Antibody substitutions against an XRE-family transcriptional regulator

The antibody covers a largely polar, charged surface made of a short loop, the helices on either side of it, and the end of another helix nearby. This surface belongs to a transcriptional regulator with an XRE-family helix-turn-helix domain, from Pseudomonadota.

The target sequence, which may be one domain of the protein: MDLRTGFGLALRQVRTQKELTQEDFSNVSSRTYLSTLERGLKSPTIDKVDALADVLDVHPLTLLALAYSRTQGIKLTQLLANVLIEAEPFDG

The starting antibody Fv: VH: QVQLVQSGAEVKKPGASVKVSCKASGYTFTGFLTHWVRQAPGQGLEWMGRIMKNEAGLKYAPRLQDRVTMTRDTSTSTVYMELSSLRSEDTAVYYCARRGPLFKMYWGQGTTVTVSS VL: DVVMTQSPLSLPVTLGQPASISCKSSQSVLESDGTERLNWFQQRPGQSPRRLIYEGSNRASGVPDRFSGSGSGTDFTLKISRVEAEDVGVYYCMQSLHVPHTFGQGTRLEIK

The predicted pose of the binder on its target:
Amino acid sequence: MDLRTGFGLALRQVRTQKELTQEDFSNVSSRTYLSTLERGLKSPTIDKVDALADVLDVHPLTLLALAYSRTQGIKLTQLLANVLIEAEPFDG
Amino acid sequence: QVQLVQSGAEVKKPGASVKVSCKASGYTFTGFLTHWVRQAPGQGLEWMGRIMKNEAGLKYAPRLQDRVTMTRDTSTSTVYMELSSLRSEDTAVYYCARRGPLFKMYWGQGTTVTVSS
Amino acid sequence: DVVMTQSPLSLPVTLGQPASISCKSSQSVLESDGTERLNWFQQRPGQSPRRLIYEGSNRASGVPDRFSGSGSGTDFTLKISRVEAEDVGVYYCMQSLHVPHTFGQGTRLEIK
Repeated sequence: MDLRTGFGLALRQVRTQKELTQEDFSNVSSRTYLSTLERGLKSPTIDKVDALADVLDVHPLTLLALAYSRTQGIKLTQLLANVLIEAEPFDG
Repeated sequence: QVQLVQSGAEVKKPGASVKVSCKASGYTFTGFLTHWVRQAPGQGLEWMGRIMKNEAGLKYAPRLQDRVTMTRDTSTSTVYMELSSLRSEDTAVYYCARRGPLFKMYWGQGTTVTVSS
Repeated sequence: DVVMTQSPLSLPVTLGQPASISCKSSQSVLESDGTERLNWFQQRPGQSPRRLIYEGSNRASGVPDRFSGSGSGTDFTLKISRVEAEDVGVYYCMQSLHVPHTFGQGTRLEIK
């Protein structure tokens, strides 16, 4: 699956498990745009990912990590372990 | 095991305010909704509102929105509901219900509020 | 406000027999993602409510499999395949798509 689809599924998963509706995002996104994102039909900006994650009350990296885990078929724990190793030389 | 413990029964006069607390013991769920629901004697359930960490999770029933305030204190895992300008029809048992992971839902024991002149 | 209408309001049932409770909403409770925002709650005498069913048909954790939910849009049903003594109480449907969230009037289940 592509990244837009993976992000859309991750967004819907977190939203529904927290029992938020699409209308609960009205301060940061229209219901139509949110539905478009969840169906994988558009890519959000970094600022939009941050705003959506705030409504969901998760770190934006949580949302992105779930998206990449789905897209790449990799367990979230393994993905995050790989990211930590890769990021270590750049961590001040 | 998660338990919600609410503050004790209250007797109030019309025009006063009441503030009911709902404290979680065990595991805390700051990222999930807490609802307030009341039940007048012999009556059904009425949803009053809900709260989460962020503003998107905060909604009040429109007929109560001018009199109800919900707040939270994450350091104590406690949610509060304050209802002002009390009337006799506000006499009810007030419940908090907190969401948890895997669609779990936990209920407090209820707080009886009696409004009498 | 979305009105949730339950029927019957009083349901006497013989032990071991099935029971069925209807809930009809004045507006659709189907979210555009296909989720039915419909819950069923049980309130035993003298107790706090507990959730039996979420999203129209999913049993909550610890709820016996004799409870089932079905329906879509505006028409929902809670079924108990074989009523047991501990099933006595009041059953409520509630929609959580529209604000305010609203409950049905309740159905009182009694053993006759």

All structures and outcomes here are computed predictions, with no experiment behind them. Antibody residues carry H: for the heavy chain or L: for the light chain, and target residues have no prefix. Numbering runs sequentially along each chain and follows no antibody scheme.

At the start, the heavy chain lies against the target from Thr16 to Leu20 and reaches Asp24, Asp54, Val55 and Asp57. The light chain meets Arg12, Arg15 and the stretch from Glu19 to Gln22. Each candidate is made from the best design so far, called the template, and is compared with it.

1. What does H:p.Arg99Asp, a charge reversal in CDR-H3, do? The candidate scores above the starting design and becomes the template. H:Arg99 lies against Glu19 in the target's loop and forms a salt bridge with it. Aspartate keeps the contact but puts one negative charge near another, so the contacts do not explain the gain. Possibly a shorter side chain fits better here, and the lost bridge is affordable because Glu19 has another partner in L:Arg51.

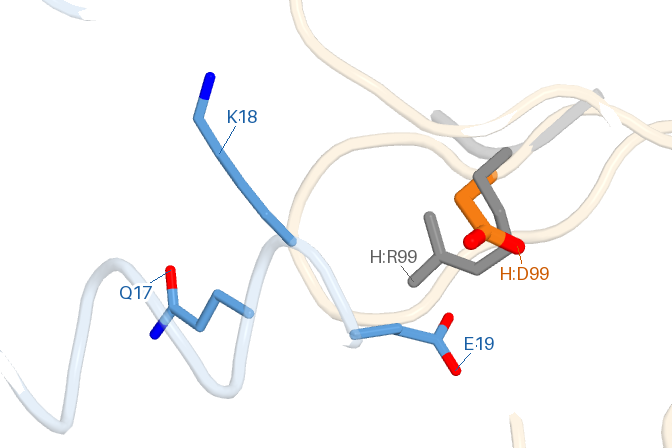
H:p.Arg99Asp, with the old side chain in gray, the new one in orange, and target residues Gln17, Lys18 and Glu19 in blue. Dashes in these pictures mark polar contacts in a single prediction; the discussion ignores those that don't recur across predictions.

2. How does an aromatic ring fare in CDR-H1, through H:p.Gly31Tyr? It scores far below the template and is dropped. The backbone of H:Gly31 hydrogen bonds to Lys18 and Asp57, whereas tyrosine retains only the bond to Lys18. The ring adds no contact in return, and its bulk may shift the loop away from Asp57.

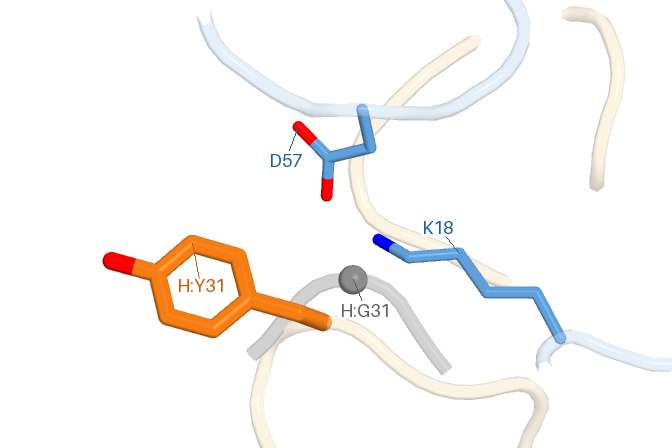
H:p.Gly31Tyr beside the target's Lys18 and Asp57.

3. What comes of exchanging one isomer for another with L:p.Leu97Ile in CDR-L3? This candidate scores below the template, so leucine stays. L:Leu97 rests against Thr21, which isoleucine only grazes. The two are similarly hydrophobic, but isoleucine branches closer to the backbone, which suggests that the shape of leucine is better suited to reaching the threonine.

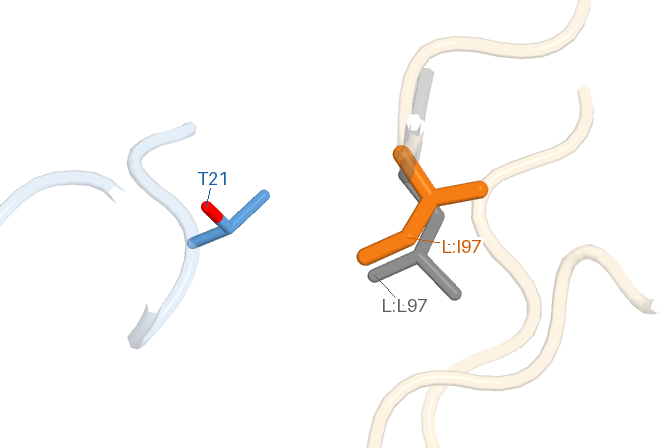
L:p.Leu97Ile and Thr21 of the target.

4. What happens when CDR-H3 receives H:p.Gly100Tyr? The result falls far below the template, and glycine is retained. H:Gly100 has only a glancing contact with Gln17, and tyrosine finds no lasting partner on the target. So small a change in contacts hardly accounts for the drop. One possibility is that the large ring disturbs the conformation of a loop that also presents H:Phe103 to the target.

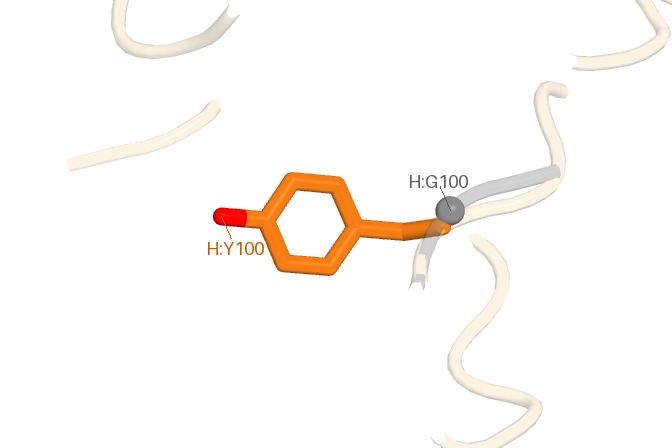
H:p.Gly100Tyr, with no target residue near enough to be drawn.

5. Does the kind of positive side chain matter in H:p.Lys53Arg, in CDR-H2? The candidate scores about level with the template, which keeps its lysine. Either residue lies against Asp57 and forms a salt bridge with it. The broader guanidinium group of arginine apparently offers this carboxylate little that the amine of lysine does not already supply.

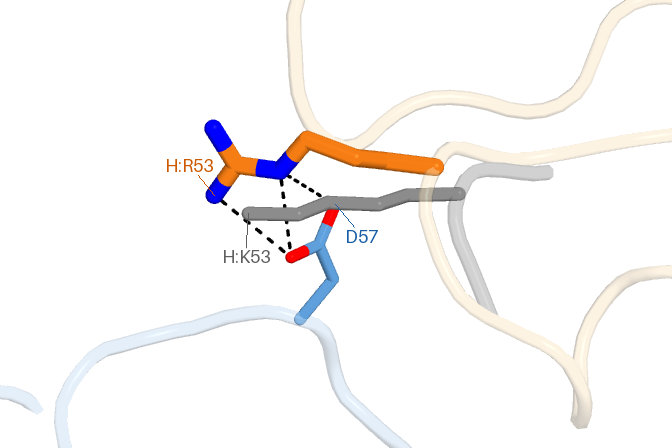
H:p.Lys53Arg next to the target's Asp57.

6. And what of the next position in CDR-H2, with H:p.Asn54Ser? Serine scores above the template and is carried forward. Like asparagine, it hydrogen bonds to the backbone of the target's Asp54 and Val55 and sits against Val55. The contacts are the same, so they leave the improvement unexplained. A compact hydroxyl may simply meet the backbone at this helix end with less strain than an amide does.

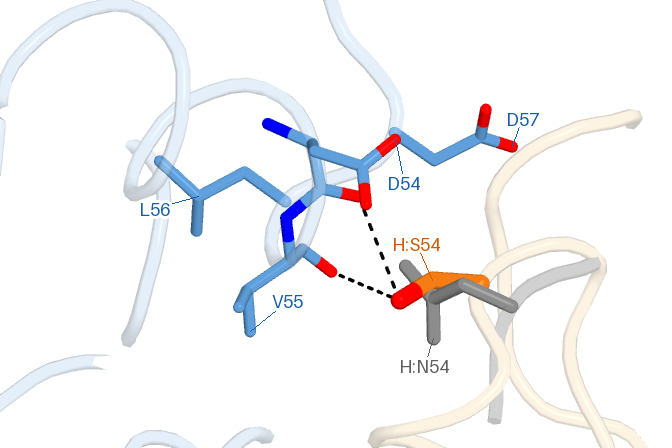
H:p.Asn54Ser with Asp54, Val55, Leu56 and Asp57 of the target.

7. How do H:p.Arg50Lys in CDR-H2 and H:p.Phe103Gly in CDR-H3 perform together? They score far below the template, and neither is kept. In the template, H:Arg50 forms a salt bridge with Asp24, while the ring of H:Phe103 spreads over Thr16, Gln17 and Glu19. The candidate cannot be placed reliably on the target, so its contacts are unknown. Glycine removes the ring and lysine shortens the reach of the charge, and either change or both could be responsible.

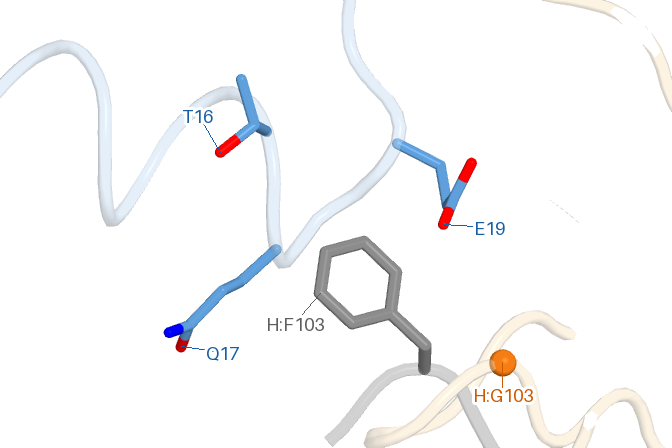
H:p.Phe103Gly near target residues Thr16, Gln17 and Glu19.

8. What is the effect of L:p.Glu31Trp in CDR-L1? It puts the candidate far below the template, so glutamate remains. L:Glu31 pairs its charge with Arg15, lies against Thr21 and Gln22, and hydrogen bonds to the backbone of Gln22. With tryptophan, the prediction yields no trustworthy arrangement of the complex. A bulky, neutral indole probably cannot stand in for a carboxylate in this polar network.

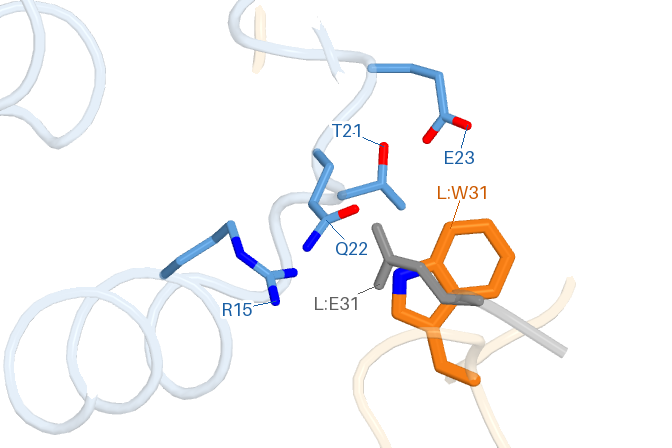
L:p.Glu31Trp with the target's Arg15, Thr21, Gln22 and Glu23.

9. Where does a candidate land with H:p.Phe32Lys in CDR-H1 and H:p.Phe103Tyr in CDR-H3? It scores far below the template and is set aside. H:Phe32 rests on Lys18, whereas lysine merely brushes Lys18 and Asp57. H:Tyr103 gains a hydrogen bond to Thr16 and stays against Thr16 and Gln17, but loses Glu19. Elsewhere, H:Met52 and the backbone of H:Lys53 gain contacts with Asp57, while H:Leu33 and H:Met52 leave Leu20 and H:Ala56 leaves Val55. The loss of hydrophobic contact may outweigh the new polar bonds, though it cannot be assigned to either substitution alone.

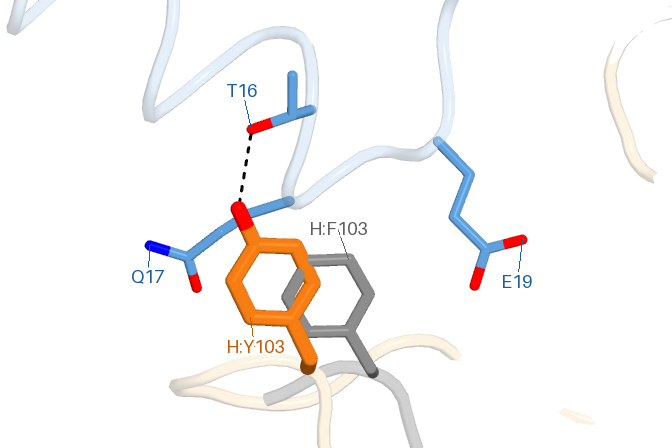
H:p.Phe103Tyr alongside Thr16, Gln17 and Glu19 of the target.

10. What follows from combining H:p.Gly57Val in CDR-H2 with H:p.Asp99Thr in CDR-H3? The pair scores above the template, and both substitutions are carried forward. H:Gly57 has no stable contact, but valine reaches the hydrophobic Leu20, from which H:Met52 draws back. H:Thr99 stays against Glu19 without the like charge that aspartate brings. Both the new nonpolar contact and the relief of repulsion are plausible benefits, and this candidate does not separate them.

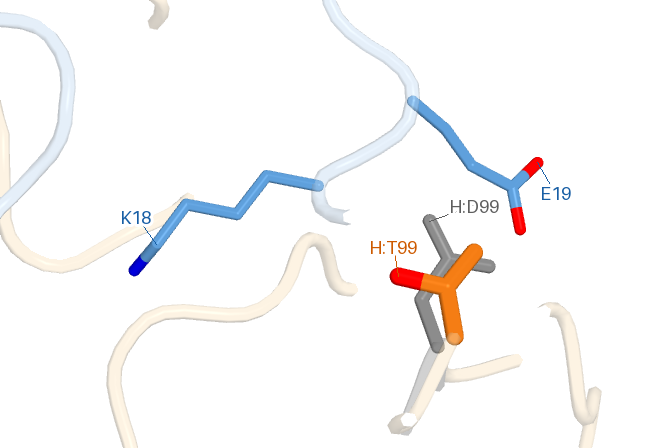
H:p.Asp99Thr beside target residues Lys18 and Glu19.

11. How does the design respond to H:p.Thr30Asn in CDR-H1 plus L:p.Arg37Pro in CDR-L1? It scores about the same as the template, and neither substitution is adopted. Asparagine gives up the faint contact of H:Thr30 with Lys18. Proline removes a positive charge near Arg15 and has no steady contact of its own. Meanwhile H:Val57 gains contact with Asp24, and L:Glu31 no longer rests on Thr21. These changes may offset one another, or each may matter little.

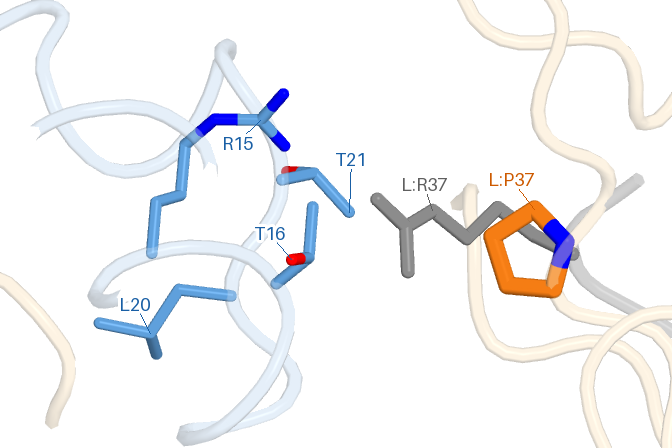
L:p.Arg37Pro with Arg15, Thr16, Leu20 and Thr21 of the target.

12. What about H:p.Ser54Ile in CDR-H2 together with H:p.Phe103Lys in CDR-H3? This combination scores below the template and is discarded. Isoleucine still touches Val55 but, lacking a hydroxyl, loses the hydrogen bonds to the backbone of Asp54 and Val55. H:Lys103 lies along Gln17 and Glu19, and replaces the ring's packing against Thr16 with a hydrogen bond to its backbone. In addition, H:Lys53 gains a salt bridge with Asp57, and H:Ala56 moves from Val55 to Asn27. Losing the serine's bonds is a plausible cost, but so is losing the ring.

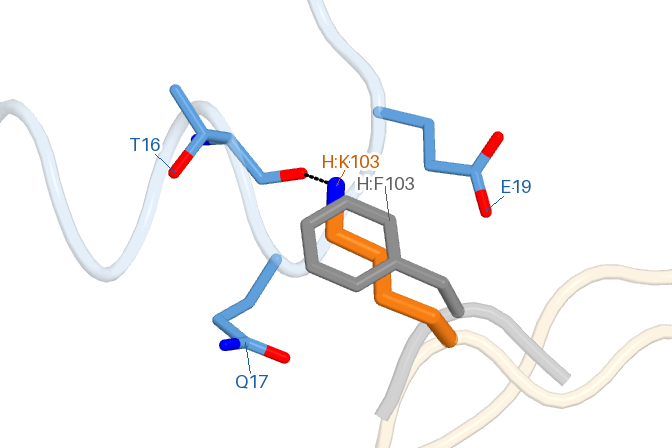
H:p.Phe103Lys and the target's Thr16, Gln17 and Glu19.

13. What does removing a CDR-H2 side chain with H:p.Met52Gly bring? The candidate comes in below the template, so methionine stays. H:Met52 only skims Leu20, Val55, Leu56 and Asp57, and glycine holds no contact with them. The larger change is at H:Ser54, which loses its packing against Val55 and its hydrogen bonds to the target backbone. Methionine therefore seems to help hold the loop in position, although the added flexibility of glycine could also contribute.

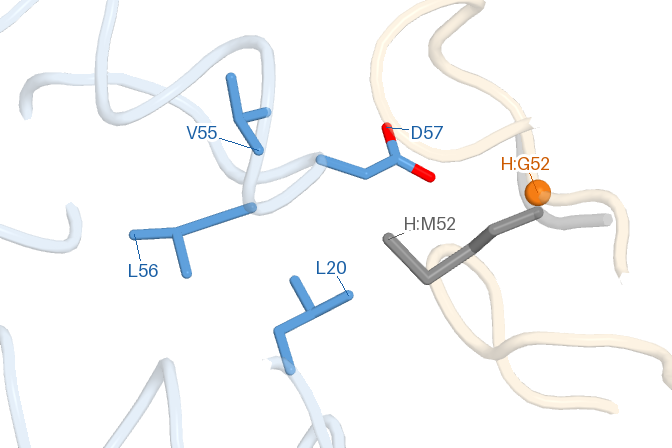
H:p.Met52Gly among target residues Leu20, Val55, Leu56 and Asp57.

14. How do H:p.Gly31Gln in CDR-H1 and L:p.Ser32His in CDR-L1 compare with the template? They score roughly even with it and are not retained. H:Gln31 preserves the backbone hydrogen bond to Lys18, which needs no particular side chain. L:His32 trades the serine's hydrogen bond to Gln22 for contact with the target's Arg31, and L:Glu31 stops packing against Gln22. Unless opposing effects cancel, both positions appear to allow some variation.

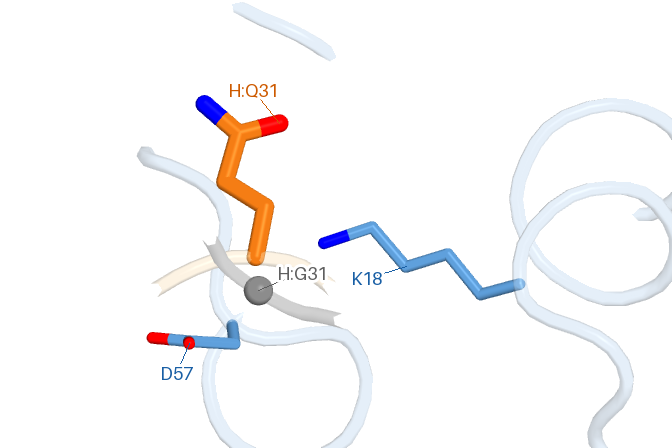
H:p.Gly31Gln near Lys18 and Asp57 of the target.

15. What does a small polar residue do in CDR-H3, in H:p.Gly100Ser? It scores on a par with the template, which keeps glycine. Serine touches Gln17 as lightly as glycine does, and the backbone of H:Leu102 gains a hydrogen bond to Gln17 without evident benefit. Set beside the earlier tyrosine, this suggests that the position accepts a small side chain much more readily than a large ring.

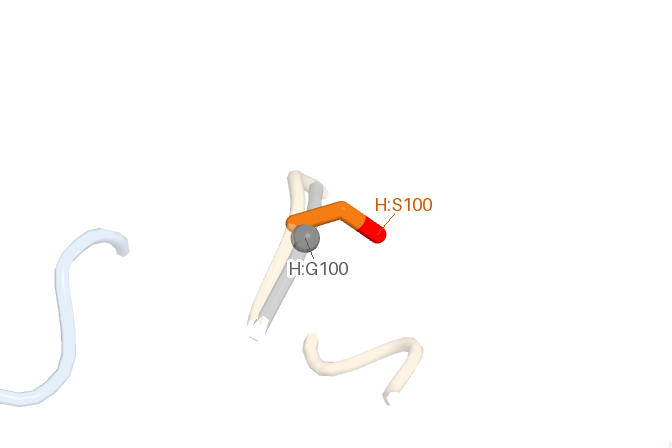
H:p.Gly100Ser, with no target residue close enough to appear.

16. And how does serine do in CDR-H1, as H:p.Gly31Ser? The candidate scores about level, leaving the template unchanged. Serine keeps the backbone bond to Lys18 and adds hydrogen bonds to the backbone and side chain of Asp57. Such bonds may do little more than replace bonds to water. As serine and glutamine both seem tolerated here, the earlier trouble with tyrosine more likely reflects its bulky ring than a need for glycine.

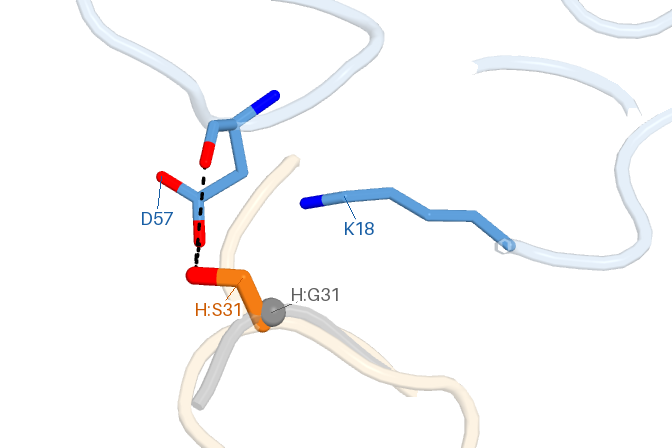
H:p.Gly31Ser with the target's Lys18 and Asp57.

The best design overall is candidate 10, which scores far above the start and has a confidently predicted interface. It carries H:p.Asn54Ser, H:p.Gly57Val and H:p.Arg99Thr, the last reached by way of aspartate.

Its sequence: VH: QVQLVQSGAEVKKPGASVKVSCKASGYTFTGFLTHWVRQAPGQGLEWMGRIMKSEAVLKYAPRLQDRVTMTRDTSTSTVYMELSSLRSEDTAVYYCARTGPLFKMYWGQGTTVTVSS VL: DVVMTQSPLSLPVTLGQPASISCKSSQSVLESDGTERLNWFQQRPGQSPRRLIYEGSNRASGVPDRFSGSGSGTDFTLKISRVEAEDVGVYYCMQSLHVPHTFGQGTRLEIK

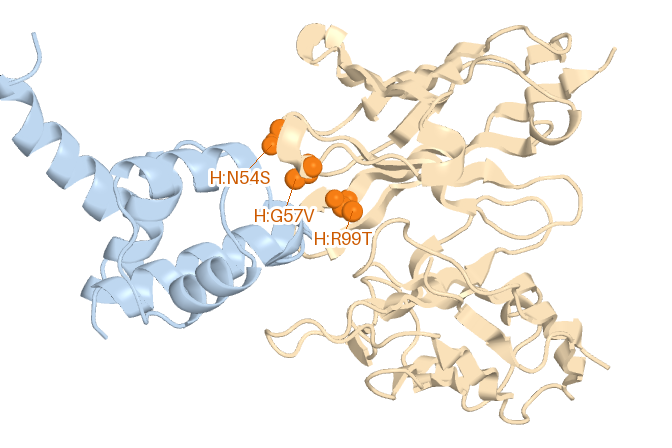
The whole final complex, with the target in pale blue, the antibody in pale orange, and the side chains that differ from the start as orange spheres.

What, then, does this target want from a binder? On the light chain, the predictions favor a carboxylate at L:Glu31 facing Arg15 and the backbone of Gln22, and the shape of L:Leu97 against Thr21. On the heavy chain, they favor a small hydrogen-bonding residue, H:Ser54, at the target's Asp54 and Val55, with H:Met52 apparently supporting it. Nonpolar H:Val57 on Leu20 and short, neutral H:Thr99 on Glu19 are favored as a pair.

The best design also keeps the rings of H:Phe32 on Lys18 and H:Phe103 on Thr16, Gln17 and Glu19, along with the salt bridge from H:Arg50 to Asp24, although the evidence for these comes only from paired substitutions. The salt bridges from L:Asp33 to Arg15 and L:Arg51 to Glu19 persist but are never probed, and either lysine or arginine serves at H:Lys53.

The predictions argue against tyrosine in place of H:Gly31 or H:Gly100, tryptophan in place of L:Glu31, and stripping H:Met52 of its side chain. They give little reward for extra hydrogen bonds alone, and appear to favor side chains whose size and shape preserve the existing fit of the loops.